# Interface mutations in a minibinder against a DUF5615 domain-containing protein

The target is a bacterial DUF5615 domain-containing protein.

Target sequence: MARLYADEMFPQKVSELLRTMGHDVLTVQEAGNANLGIPDDEVLAFAIADNRTVITLNRQDFIKLHRSSPKHLGIIVCTNDTDRFRMATRINEAINQEESLIGNLIRIVRPTS

Starting binder, the first template: SKKERARASLARSRLFIESFLKLDLPDLEASFEFIMNVFLSSLAKILGERRVEDLRRRFDAFARRIEGKGAKKSEYARFWRRFRKAARRLINQ

Backbone model:
Amino acid sequence: MARLYADEMFPQKVSELLRTMGHDVLTVQEAGNANLGIPDDEVLAFAIADNRTVITLNRQDFIKLHRSSPKHLGIIVCTNDTDRFRMATRINEAINQEESLIGNLIRIVRPTS
Amino acid sequence: SKKERARASLARSRLFIESFLKLDLPDLEASFEFIMNVFLSSLAKILGERRVEDLRRRFDAFARRIEGKGAKKSEYARFWRRFRKAARRLINQ
Repeated sequence: MARLYADEMFPQKVSELLRTMGHDVLTVQEAGNANLGIPDDEVLAFAIADNRTVITLNRQDFIKLHRSSPKHLGIIVCTNDTDRFRMATRINEAINQEESLIGNLIRIVRPTS
Repeated sequence: SKKERARASLARSRLFIESFLKLDLPDLEASFEFIMNVFLSSLAKILGERRVEDLRRRFDAFARRIEGKGAKKSEYARFWRRFRKAARRLINQ
């Protein structure tokens, strides 16, 4: 079970599915930080301050942030997948495979056909 | 426009600051410096660097005191409580 912080562009249906799988998901919208293109370092700082792992579609910027600031509570970068159940299932499986998310960058890539 | 983008940026920083100030800061020794530097940078966007100088000095002094040895959970909590109070006063001026 993970505490997640989903950034503004993350699909809300996937967040809902992750909640049904037992994860505590807070969205940027629910935190009151929505609709303004919040800088990635502010997203990460808020997540850490609220004891959460970032989950995002913004792969390149968060990979860079991980490399410069690796002392975080986890970052999950995803490729967008229109199959929302598959996307949520793969995220859940990746979380369950890790002993700890602390300091880890996890990449979820949409399967090629 | 440039004015609209600047207003949006300031509004964004203010929302981040307000959300952040509601949190009880976690006892995360390794992440504390990153978090506080991001917070102070965001606050300076709103108020200007001169206005946040005292808060930066308070954080720097605390960071130096705990460098290499850390702090107890109660020391982080006391620092954050006092720092948050000072930040709220500054924002409300």

Every structure and outcome described here is a computed prediction rather than a laboratory measurement.

## 1. F16Y

F16Y, in the binder's first helix, leaves predicted binding about the same. F16 rests against target E42. Tyrosine keeps that contact, adds a hydrogen bond to the E42 backbone and reaches target I38 and F46, while binder F20 picks up target A45. However, binder R12 loses target G37 and binder P26 loses target A49, so the changes may cancel. The template is unchanged.

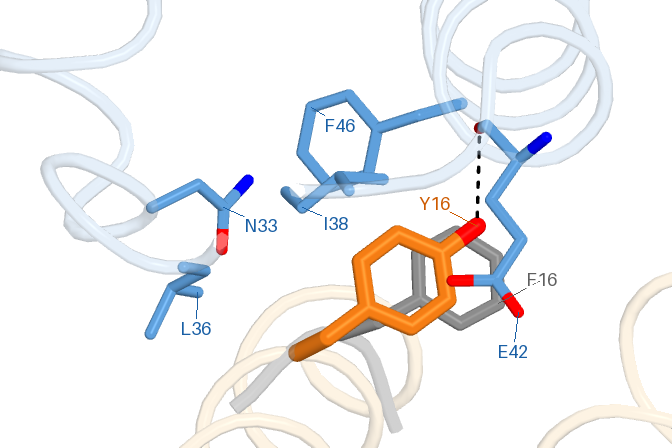
F16Y, with the old side chain in gray, the new one in orange and target N33, L36, I38, E42 and F46 in blue. Only one of the repeated predictions is pictured each time, with dashes for its possible hydrogen bonds; only those that persist from model to model count as bonds in the text.

## 2. S19I and F34Y

Together, S19I in helix 1 and F34Y in helix 2 cause a large predicted loss. In the template, S19 hydrogen-bonds to target N33 and the backbone of target A31, while F34 lies against target D41, L44, A45, I48 and S69. Isoleucine cannot make those hydrogen bonds, and tyrosine brings a hydroxyl to a largely nonpolar patch. The mutant has no reliable bound structure, and neither mutation can be blamed alone. Both are dropped.

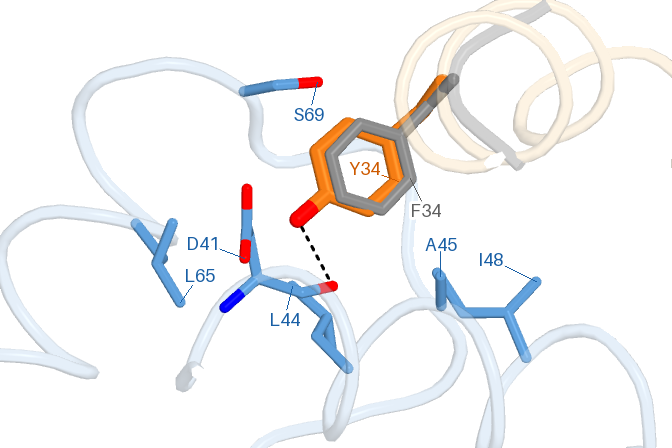
F34Y beside target D41, L44, A45, I48, L65 and S69.

## 3. R84E

The predicted effect of R84E, a charge reversal in helix 4, is strongly negative. R84 has no consistent contact with the target, yet the mutant cannot be placed on it with confidence. The contacts do not explain this result, and the template keeps R84.

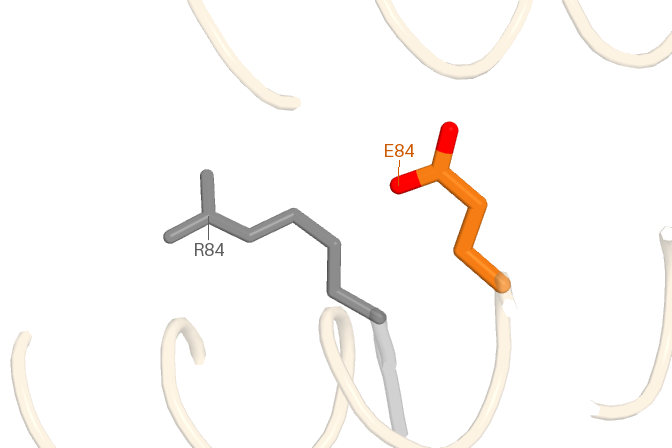
R84E laid onto the template's pose, with no target residue near enough to draw.

## 4. D24N

With D24N, in the loop between helices 1 and 2, the binder is predicted to bind far more weakly. D24 only grazes target A49, and asparagine removes its charge while keeping nearly the same shape. The mutant's binding mode is uncertain, and so faint a contact offers no clear reason. D24 stays.

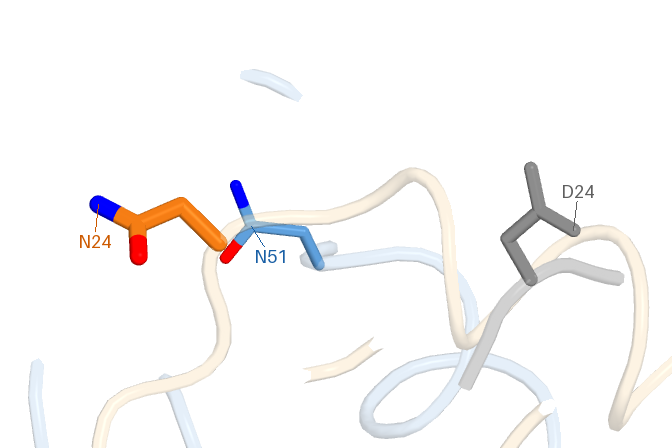
D24N laid onto the template's pose, near target N51.

## 5. L25K

L25K, in the same loop, produces a large predicted gain. L25 sits against target A49, whereas lysine hardly reaches it. Nearby, binder D27 forms a backbone-to-backbone hydrogen bond with target A49, and both touches and hydrogen-bonds to target N51. Binder S19, A30 and F34 lose contact with target F46, K71 and S69, respectively.

A plausible reading is that lysine, being comfortable in water, lets the loop settle where its backbone can pair with the target. This mutant becomes the template.

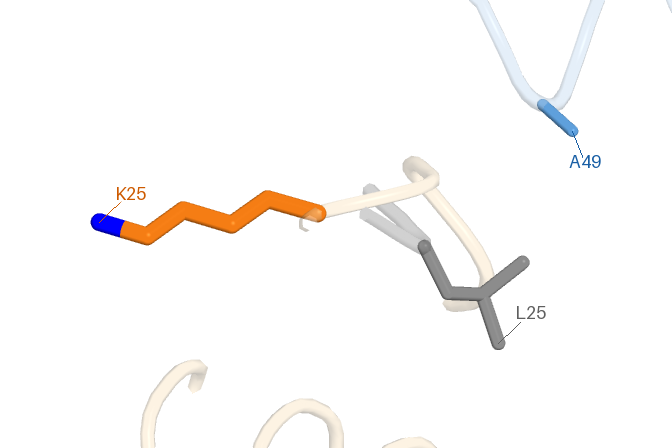
L25K next to target A49.

## 6. F20Y

F20Y, in helix 1, has a strongly negative predicted effect. The F20 ring meets target F46 and A49, whose nonpolar side chains offer a hydroxyl no partner. Tyrosine may therefore be too polar or too long here, although there is no dependable model of the mutant complex to check. F20 is retained.

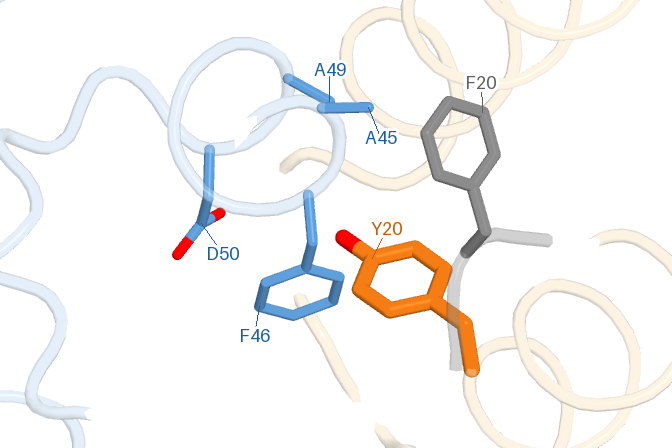
F20Y with target A45, F46, A49 and D50.

## 7. L15F

The helix 1 mutant L15F is predicted to bind more tightly. L15 only brushes target G32 and N33, but phenylalanine spreads across target V28, A31, G32, L36 and I38. The larger ring probably fills a mostly nonpolar surface that leucine covers poorly. Binder F16 also gains target A45, and binder S19 regains target F46 while losing its hydrogen bond to the backbone of target A31. L15F joins L25K in the template.

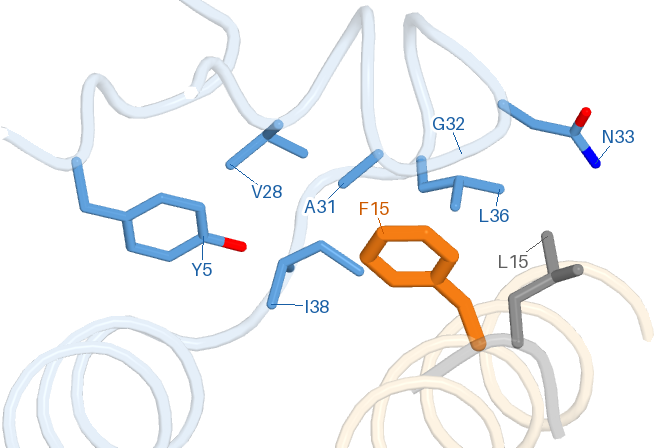
L15F among target V28, A31, G32, N33, L36 and I38.

## 8. S31A

A large predicted loss follows from S31A, in the loop leading into helix 2. S31 touches target I48 and K71 and hydrogen-bonds to the K71 backbone. Alanine lacks the serine hydroxyl, so the mutation may remove an anchor for this end of the loop. No reliable complex emerges for the mutant, and S31 is kept.

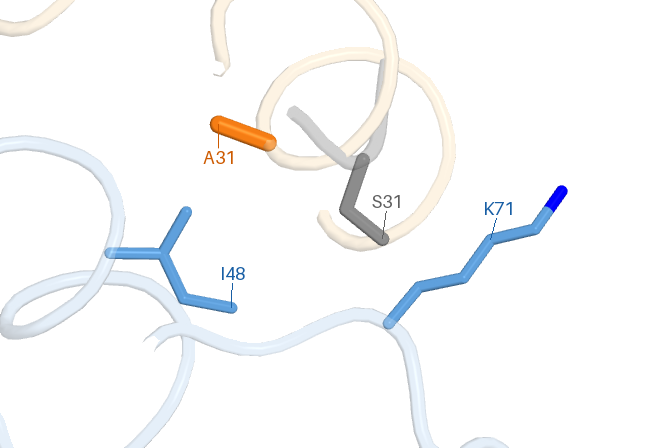
S31A beside target I48 and K71.

## 9. F15R and S31F

The double mutant F15R and S31F is predicted to bind far more weakly. Arginine makes no lasting contact where F15 covers the patch around target A31, L36 and I38. F31 keeps target I48 and K71 and adds target H72 and L73, but loses the hydrogen bond to the K71 backbone.

Binder R12, F16 and F34 also shed contacts. Target E42 gains a hydrogen bond from binder S13 and a salt bridge from binder K45, which apparently fail to compensate. Either mutation could drive the loss, and neither is carried forward.

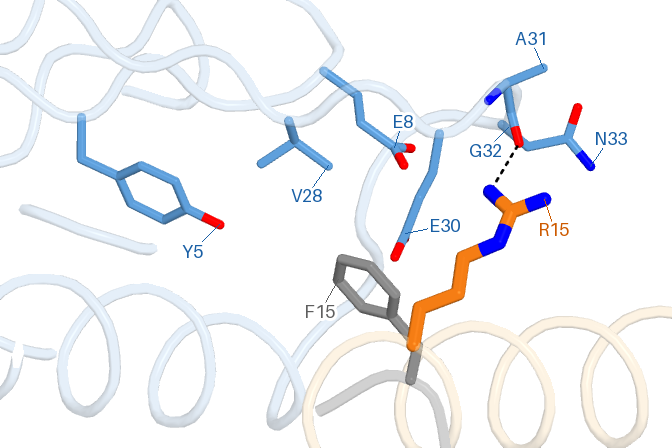
F15R with target Y5, E8, V28, E30, A31, G32 and N33.

## 10. K25L

K25L restores the starting loop residue, and the predicted effect is strongly negative. Leucine again settles against target A49, but binder D27 loses its backbone hydrogen bond to that residue and its contact with target N51. Binder I35 gains target A45, and binder F34 loses target D41. The result supports the idea that the loop's backbone pairing is worth more than a hydrophobic contact at position 25. K25 remains.

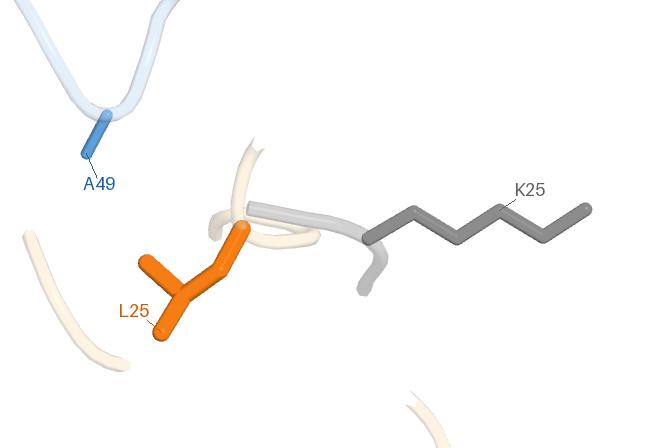
K25L near target A49, with the template laid onto the mutant's pose.

## 11. S19T and R81D

Combining S19T in helix 1 with R81D in helix 4 gives a predicted gain. Threonine keeps a hydroxyl, adds a methyl group and lies against target F46, as serine does. Position 81 has no stable target contact before or after. Binder R12 loses its contact with target P39 and its hydrogen bond to the backbone of target G37.

The extra methyl may suit the aromatic ring, but the contacts do not account for the gain, and neither mutation is tested alone. Both enter the template.

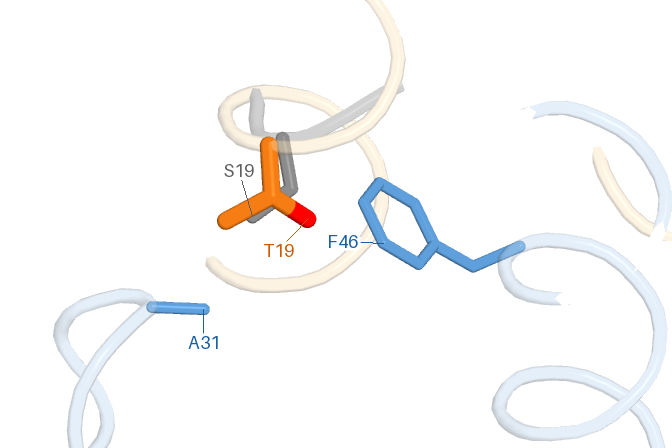
S19T beside target A31 and F46.

## 12. F16Y

On the updated template, F16Y causes a large predicted loss. F16 rests on target E42, whereas tyrosine now only skims target E42, A45 and F46. Binder R12 loses its packing and hydrogen bond with target L36, and binder F15 loses target A31. The same mutation is neutral in mutant 1, which suggests that the intervening changes leave helix 1 less able to accommodate the hydroxyl. F16 stays.

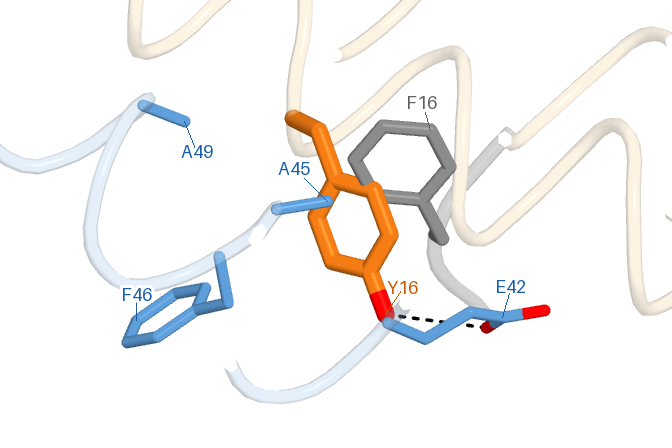
F16Y with target E42, A45, F46 and A49, the template laid onto the mutant's pose.

## 13. F16Y and K25L

When F16Y and K25L are made together, the binder is predicted to bind far more weakly. In the template, F16 contacts target E42 and K25 lightly touches target A49, but the mutant's placement is too uncertain to assign new contacts. Each mutation has already caused a loss alone (mutants 10 and 12), and there is no sign that either rescues the other. Both are discarded.

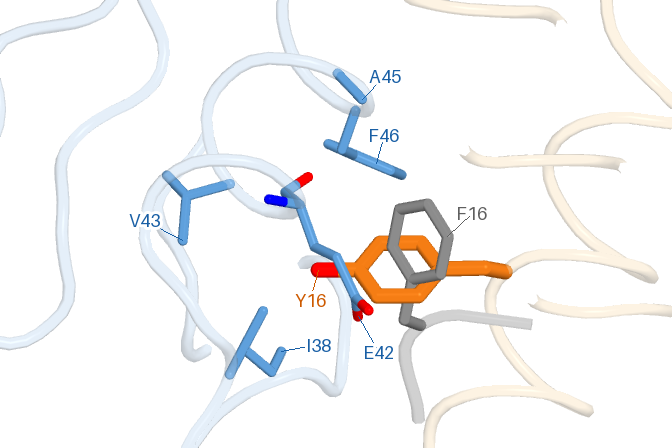
F16Y among target I38, E42, V43, A45 and F46.

## 14. L23S

L23S, in the loop just after helix 1, has a strongly negative predicted effect. L23 spans target F46, A49 and D50, extending the nonpolar contact made by binder T19 and F20. Serine is probably too short and polar to cover this surface, though no trustworthy bound structure is available for the mutant. The template keeps L23.

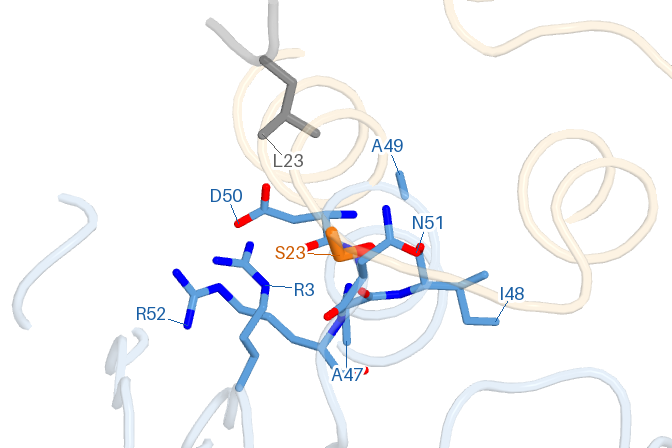
L23S laid onto the template's pose, near target I48, A49, D50 and N51.

## 15. D24E

The loop mutation D24E is essentially neutral for predicted binding. Neither aspartate nor the longer glutamate holds a contact with the target. Set beside D24N, this hints that negative charge matters more than length at position 24, although the two mutants come from different templates. D24E is not adopted.

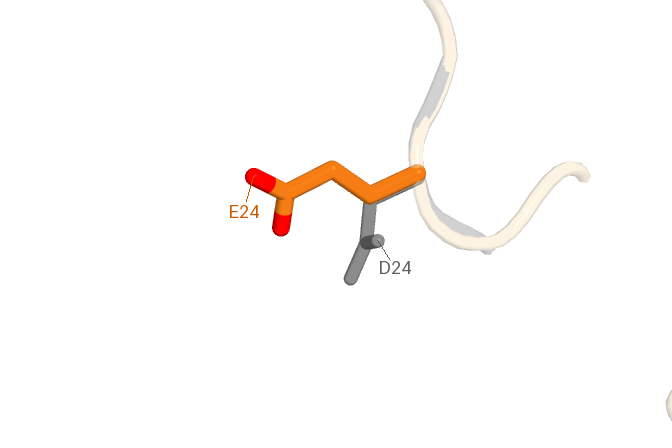
D24E, with no target residue close enough to show.

## 16. P26T

P26T, also in the loop, brings a large predicted loss. P26 makes only marginal contact with target A49, and threonine makes no consistent contact at all. Binder D27 loses its backbone hydrogen bond to target A49 and its contact with target N51, and binder S31 no longer packs against target K71, although binder F34 gains target S69. Proline restricts the backbone and probably helps hold its neighbors in place, so even a residue with little contact can matter. P26 is retained.

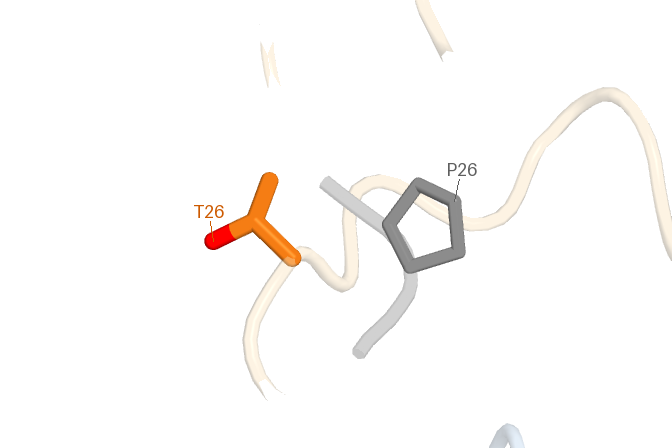
P26T, with the template laid onto the mutant's pose and no target residue within drawing range.

## 17. F15S and L23K

The predicted effect of pairing F15S with L23K is strongly negative. F15 covers target A31, G32, N33, L36 and I38, while L23 covers target F46, A49 and D50. Small polar and charged replacements probably weaken both hydrophobic contacts, whatever attraction lysine might have for target D50. The mutant cannot be positioned reliably, and the share of each mutation is unknown. Neither is kept.

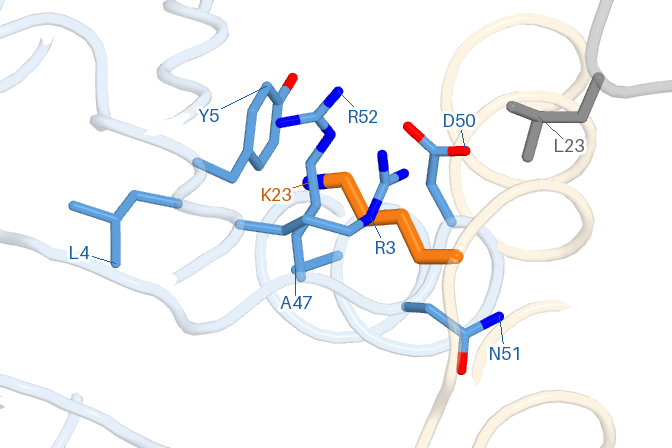
L23K laid onto the template's pose, near target R3, Y5, D50, N51 and R52.

## 18. K25L

K25L, now made alone on the template carrying T19 and D81, is again predicted to bind far more weakly. This time leucine, like lysine, scarcely reaches target A49, yet binder D27 still loses its backbone hydrogen bond there. Binder F15 loses target L36, and binder L23 loses target D50.

Binder F34 gains target S69 and binder K45 forms a salt bridge with target E42, without offsetting the loss. As in mutant 10, position 25 seems to act through the arrangement of the loop. K25 stays.

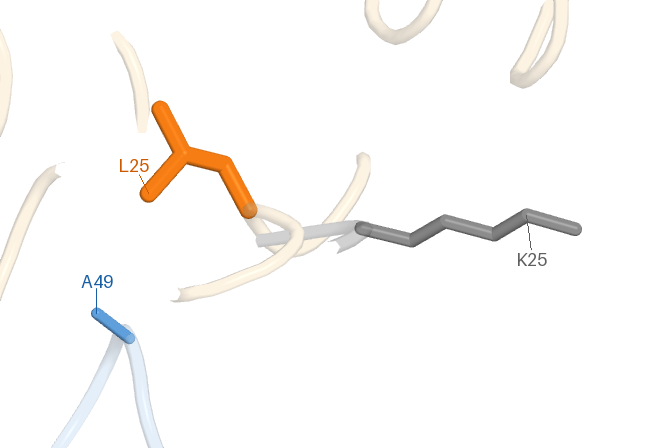
K25L beside target A49, with the template laid onto the mutant's pose.

## 19. G70N

G70N makes no appreciable difference to predicted binding. Position 70 lies in a later binder loop, where neither glycine nor asparagine steadily engages the target. The loop appears to tolerate the added polar side chain, and the template is unchanged.

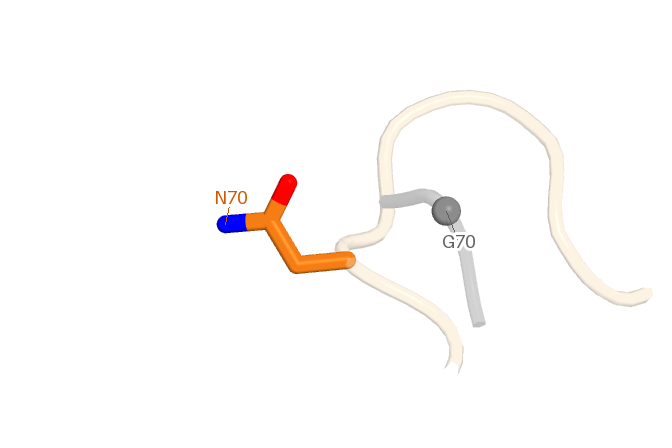
G70N, with no target residue near enough to draw.

## The final design and what the predictions favor

The best design is mutant 11, which carries L15F, S19T, L25K and R81D. It is predicted to bind far more tightly than the starting binder, and its interface is modelled with confidence.

Final sequence: SKKERARASLARSRFFIETFLKLDKPDLEASFEFIMNVFLSSLAKILGERRVEDLRRRFDAFARRIEGKGAKKSEYARFWDRFRKAARRLINQ

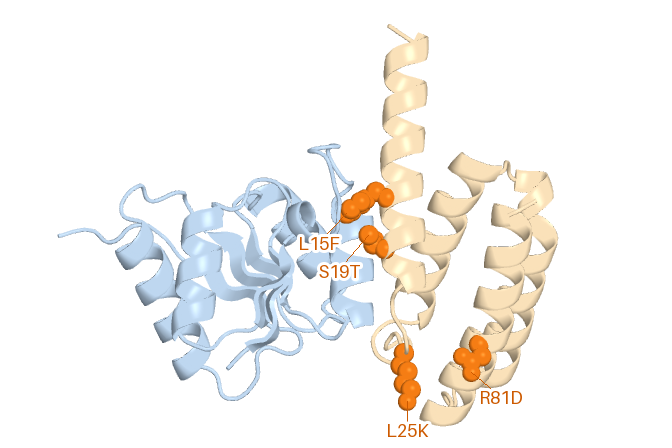
The final complex, with the target in pale blue, the binder in pale orange and side chains that differ from the start as orange spheres.

The predictions favor broad nonpolar coverage of this target. On binder helix 1, phenylalanine at position 15 covers target A31, G32, N33, L36 and I38, while F16 meets target E42. Binder T19, F20 and L23 cover the surface around target F46 and A49, though threonine is favored only as tested with D81. On helix 2, the hydrophobic F34, I35 and V38 lie along the target helix around A45 and I48, but none is mutated alone.

Hydrogen bonds border this surface, mostly to the target's backbone: binder R12 to target L36, binder D27 to target A49 and binder S31 to target K71. Binder S42 also bonds to target E42. Position 31 appears to need its small hydroxyl-bearing side chain, and the D27 pairing is favored by lysine at binder position 25 and proline at 26. Either acidic residue is tolerated at position 24.

The predictions disfavor tyrosine at binder position 20 and, in the final design, at 16, as well as leucine at 25, asparagine at 24 and threonine at 26. Every mutant with a polar or charged residue at 15 or 23 shows a large predicted loss, although only L23S isolates such a change. R84E is also disfavored, for reasons the contacts do not reveal. A salt bridge to target E42 does not appear to make up for lost packing or lost hydrogen bonds to the target's backbone.